# Substitutions in a minibinder against a bacterial methylated-DNA--[protein]-cysteine S-methyltransferase

Target sequence: MRAHSAKEDRNLPARGRRGAPRFTSEAVRHCLRDTAFGPVAVLWSAEVRAPGIVRILLSKPGLPAPRSLATQFSGSASSSCREIGLVLDRIEAFLCGEDIRFSLDTVRLDLCPPFQRRVLRAVHAIRRGRVGTYRLIAARADVPGGARATGTALATNPFPLVIPCHRVIRSDGSPGGYGGGAGMKRALLAMEGVVFHASGKVVLRKGAHPPDRPVPGFCG

Starting minibinder: MEKYRIEEFPVKNPRYHLFYVRLNGKIKSYVLVDKKEKKVIDIFSSDEKLKKAAEKILKELGV

Predicted starting complex, target first:
């Protein structure tokens, strides 16, 4: 929970404050959007020149995003801007089955620890209809053998959907966990053309593709 | 008078069967069926009546 500090301008008198990382002084705002998977909340900060997403909250069974928002970000004000609205439009379309690739320009990846940043960038590269394993992602983040640490970094992914961690699975094909719940992960993978064995493990070779046109066709 | 349509996602899957629920042309929710366990897997729905209606329709279709 990030509280608006006493103010960075109170402590910007000296050059030391000017060199400090920008972690905690910005007002956090939120914007909610109803989607086919329930409400999604985007938490964002108002930079002078560039709004940046600091967190995306998904709904899951028993825990709608508005409840998580009220618990974790009680001080945030309801507010939107053009850039945040466009991301939410794309999230809505993505969750209706549209082939959407998100830009990293609107997420505050700089707030993540360096290893997590590398993991999240590697995951962002996984295209719709494909999956990666924790082992592969660890290697691409320059930590071969770091599959466990990669799993931890993804369990705390602040930007689900924009960073498609639902596409990361275990080496044996088992799907693993997901912040939107096990059902959402499986639905997203199935929607993207990923095929599951009867055992519940993902078929690691190229599976059945979605139809030539997106299933929802007209999302909203 | 609400008219729900349940449409099958066209990609067949040995383990899971995915449906989406439309109301007046808009996708309102999804229903995921585990074919091995023969049950509906819970996915968030903000409209409990819509979820129940989708489950009833699936039973009538024999899924």

All structures and binding outcomes here were predicted by computer, and none was measured.

## R15K

Binder loop residue R15, which lay against target F196, A198 and G200 and hydrogen-bonded to the backbone of A198 and S199, became lysine. Predicted binding was greatly reduced, leaving the starting design as the running best. In a shifted pose, K15 met target V195 and bonded to the F196 backbone, while binder Y16 lost its hydrogen bond to target R186. Lysine's single amine probably could not replace the broad guanidinium group.

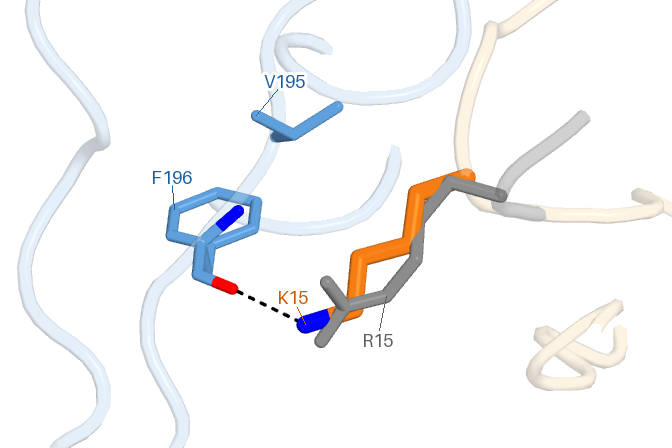
R15K near target V195 and F196, with the old binder overlaid on the new pose (old side chain gray, new orange, target residues blue). Throughout, dashed lines are the polar contacts of just the one model drawn; the text goes by what most predictions agree on, which may be fewer bonds.

## Y16R

On binder strand 2, arginine replaced Y16, which rested on target R186 and F196 and hydrogen-bonded to R186. The substitution was predicted to be severely damaging. No reliable pose emerged, plausibly because a ring was removed and a positive charge placed beside target R186.

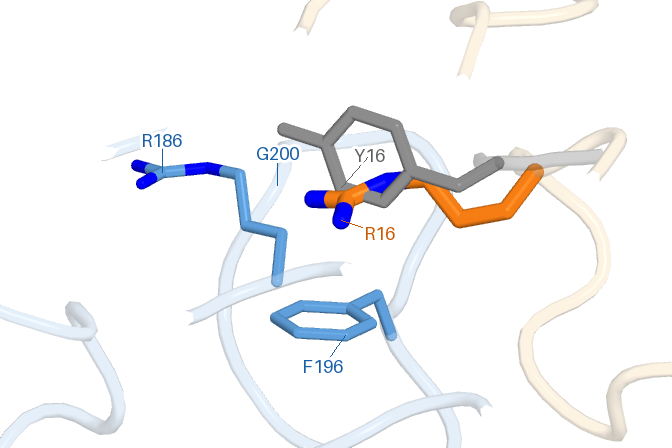
Y16R overlaid on the earlier pose, with target R186, F196 and G200.

## F9V

F9, a binder loop residue touching target M191 and V215, was shortened to valine. This reduced predicted binding. V9 only grazed target C96 and G97, the binder shifted, and its N13 and R15 lost their contacts with target F196. Valine may have been too short to hold the loop in place.

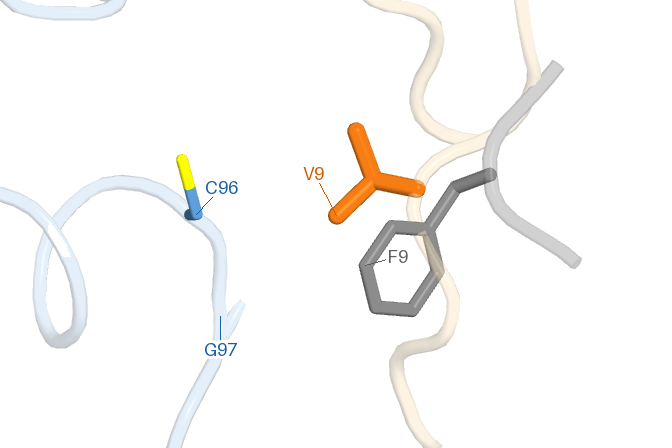
F9V near target C96 and G97, with the old binder overlaid on the new pose.

## V11W

In the same binder loop, V11 had no consistent target contact and became tryptophan. The change was predicted to be damaging. W11 reached target G193 and binder F44 gained contacts, but binder N13 lost its hydrogen bonds to the backbone of target V194 and F196. The bulky indole likely disturbed the loop's fit.

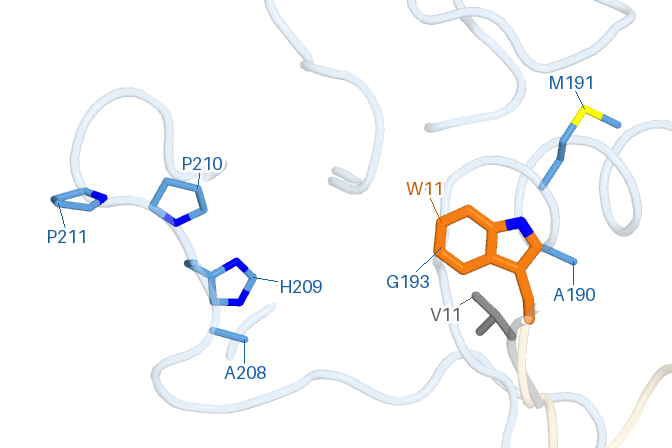
V11W among target residues including A190, M191 and G193.

## L32A

Alanine replaced L32, which sat on binder strand 3 against target G183. Predicted binding was sharply reduced, and the variant could not be placed with confidence. Because glycine offers no side chain, the binder probably needed leucine's length to reach this helix.

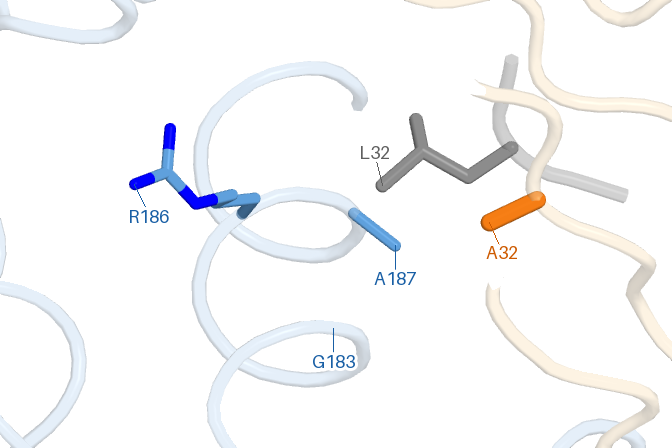
L32A opposite target G183, R186 and A187.

## K26R

K26, on binder strand 3, lacked a steady partner on the target and was exchanged for arginine. Predicted binding was reduced. R26 touched F218 and G220 at the target's C-terminus, but the pose moved, separating binder D42 from target P61 and binder I43 from target G183. Reaching the tail may have drawn the binder off more useful contacts.

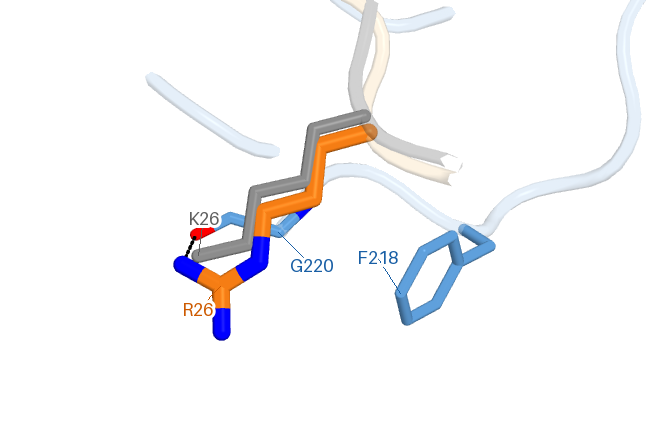
K26R beside target F218 and G220.

## K26Y

The same unengaged binder lysine became tyrosine. This was predicted to be highly damaging, and no dependable pose was found. The contacts did not explain why lysine fared so much better.

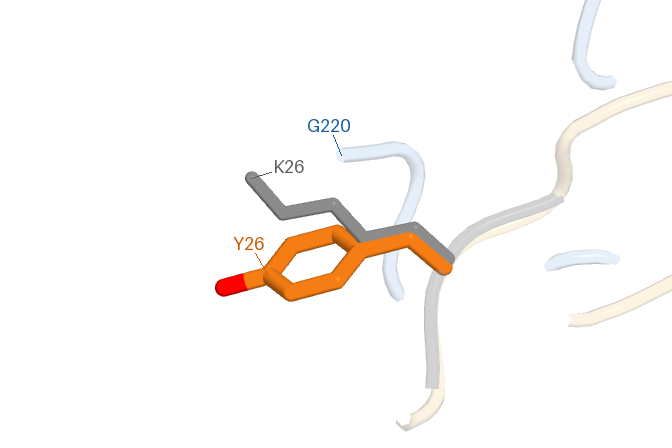
K26Y overlaid on the earlier pose, with target G220.

## Y16F

This substitution removed the hydroxyl from binder Y16, the neighbor of target F196 and hydrogen-bond partner of target R186. It reduced predicted binding. F16 still touched both and added target G200, but the hydrogen bond was gone, and binder N13 and R15 each lost a contact with target F196. Either the missing bond or these nearby losses could have mattered in this design.

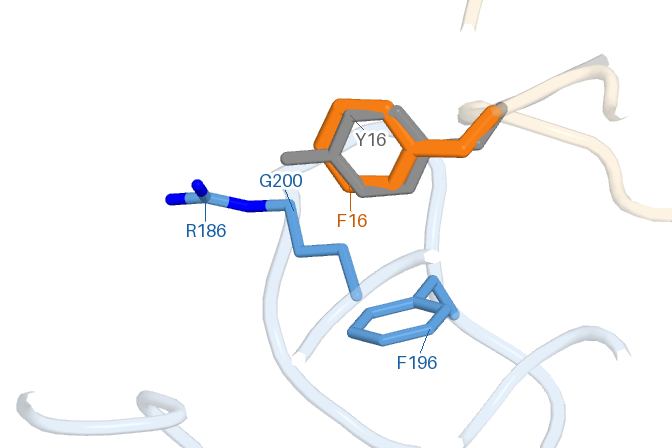
Y16F with target R186, F196 and G200.

## F44E

Binder loop residue F44 lay against target G38, P39, S59, K60 and P64, and became glutamate. The substitution was predicted to be damaging. The binder adopted a different pose, with E44 only brushing target G181, A182, G183 and R186. A carboxylate was presumably a poor replacement for a large nonpolar ring.

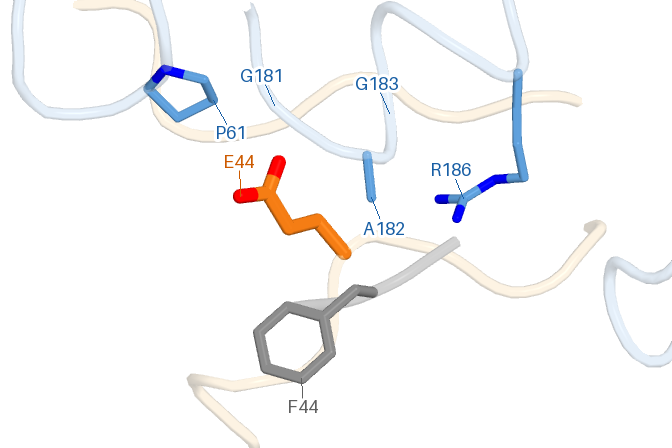
F44E near target P61, G181, A182, G183 and R186, with the old binder overlaid on the new pose.

## S29W

Tryptophan replaced S29, a residue on binder strand 3 in marginal contact with target A36. Predicted binding was greatly reduced. No convincing pose remained, suggesting too little room for a large ring.

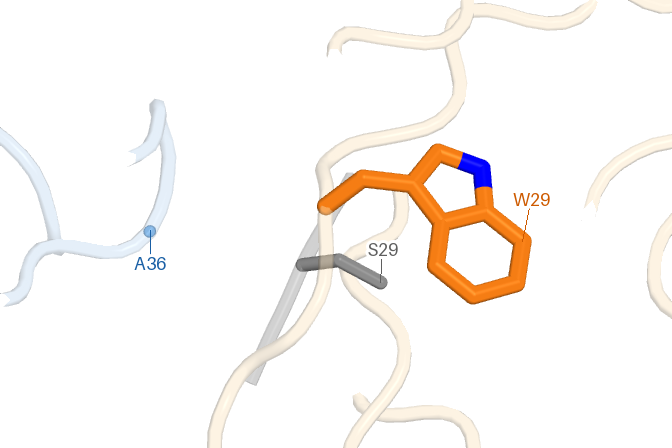
S29W beside target A36.

## Y30F

Y30, on binder strand 3, touched target A36, F37 and M191 and hydrogen-bonded to the L95 backbone; phenylalanine removed its hydroxyl. Predicted binding was greatly improved, and this variant became the running best.

In a shifted pose, F30 kept the nonpolar contacts, added target C96 and formed a backbone-to-backbone hydrogen bond with target A36. Binder L32 gained target A187, and binder F44 now met target G183, although some contacts were lost, including binder D42 with target P61. Removing the hydroxyl may have let the ring settle into this largely nonpolar patch and brought the backbones together.

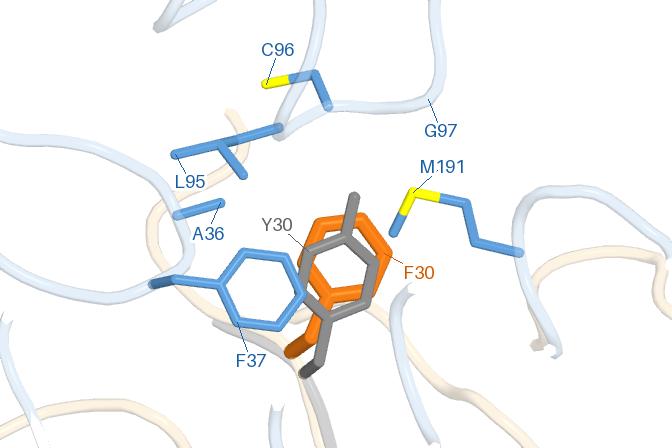
Y30F with target A36, F37, L95, C96, G97 and M191.

## Y16F on the Y30F background

With Y30F carried forward, binder Y16 still touched target F196 and hydrogen-bonded to R186, and again became phenylalanine. Predicted binding was essentially unchanged, and the running best kept tyrosine. F16 stayed against both target residues without the hydrogen bond. The hydroxyl's value therefore seemed to depend on the surrounding pose.

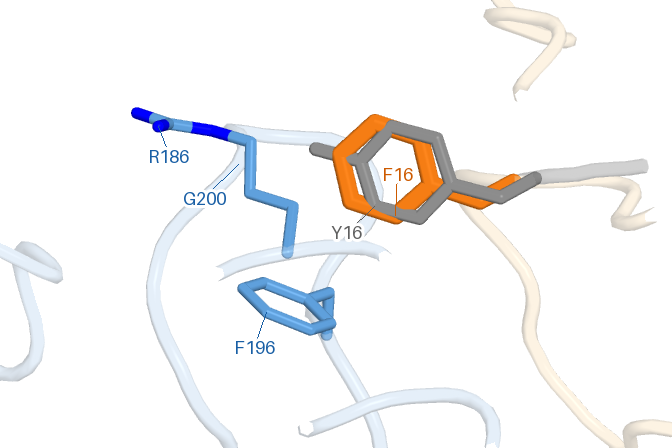
Y16F in the Y30F design, with target R186, F196 and G200.

## F44D

In the running best, binder F44 lay against target F37, G183, M184 and A187. Replacing it with aspartate was predicted to be severely damaging. The variant had no reliable pose, probably because a short, charged side chain suited this nonpolar surface poorly.

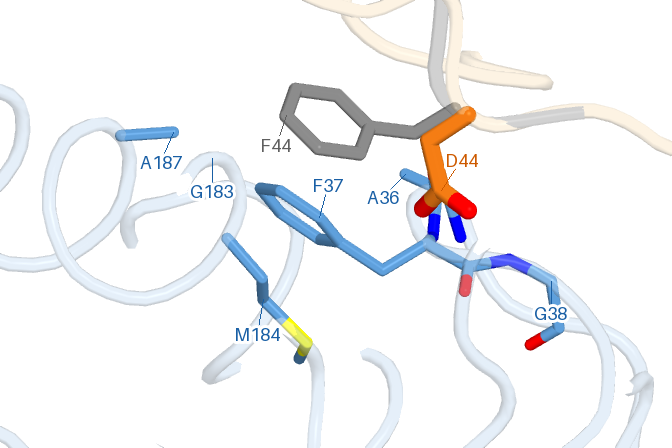
F44D overlaid on the earlier pose, with target residues including F37, G183, M184 and A187.

## F44L

Leucine next replaced binder F44 on that same nonpolar patch. Predicted binding was sharply reduced. L44 retained target F37, G183 and M184 but not A187; binder Y16 also lost its bond to target R186, and binder F30 its contact with target C96. Hydrophobicity alone appeared insufficient without the ring's size and shape.

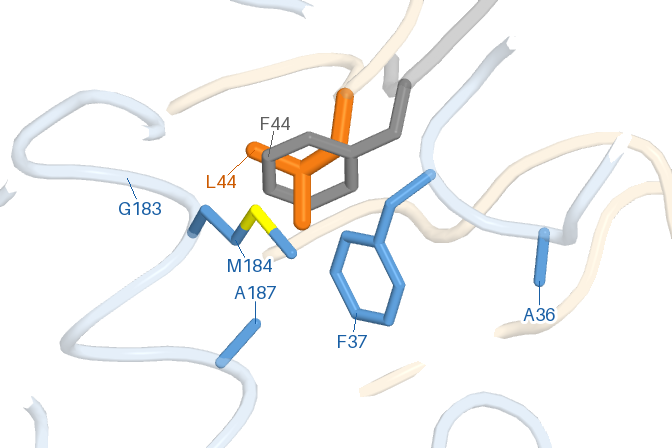
F44L with target A36, F37, G183, M184 and A187.

## S29Y

Binder S29, still only skimming target A36, became tyrosine. This was predicted to be damaging. Y29 made the same marginal contact, so the contacts offered no explanation, though the result echoed that of the bulky S29W.

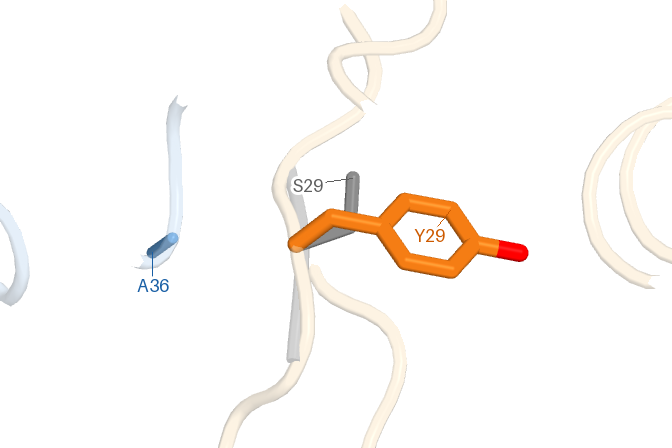
S29Y beside target A36.

## D42E

On binder strand 4, D42 lay just within reach of target P61 and G183 and was lengthened to glutamate. The substitution was predicted to be advantageous and joined the running best. E42 rested against target P61, restoring a contact weakened by Y30F. With the charge unchanged, the extra methylene probably supplied the reach.

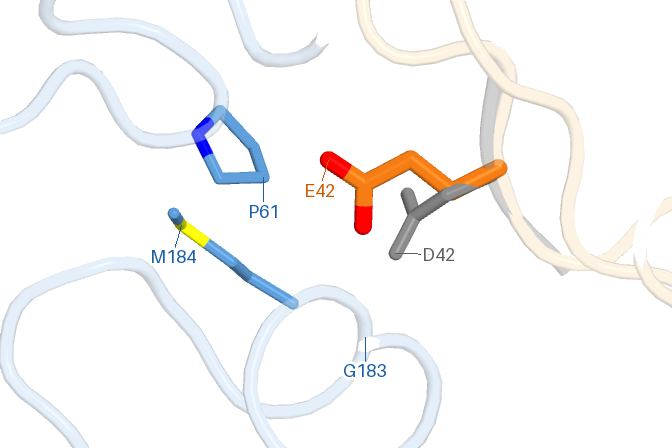
D42E with target P61, G183 and M184.

## Y30F+D42E

The best design overall was Y30F+D42E, with a confidently modelled interface and predicted binding greatly improved over the start.

Final sequence: MEKYRIEEFPVKNPRYHLFYVRLNGKIKSFVLVDKKEKKVIEIFSSDEKLKKAAEKILKELGV

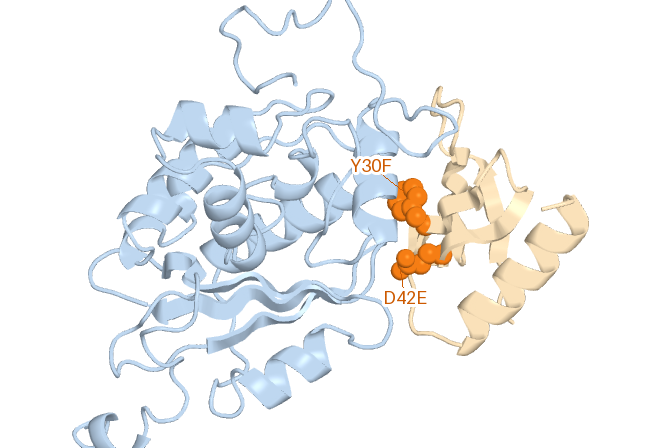
The final complex, with the target pale blue, the binder pale orange and the Y30F+D42E side chains as orange spheres.

The predictions favored a nonpolar core on the binder: phenylalanine at 30 against target A36, F37, C96 and M191, phenylalanine at 44 between target F37 and the helix bearing G183 and A187, and leucine at 32 on that helix. Around this core, they favored binder F9 on target M191, arginine at 15 along the target's F196 to A198 loop, an aromatic ring at 16 against target R186 and F196, and glutamate at 42 reaching target P61.

They disfavored acidic residues or leucine at binder position 44, smaller side chains at 9 and 32, lysine at 15, arginine at 16, large rings at 11 and 29, and arginine or tyrosine at 26. New contacts at the periphery did not improve predicted binding when established ones were lost with them.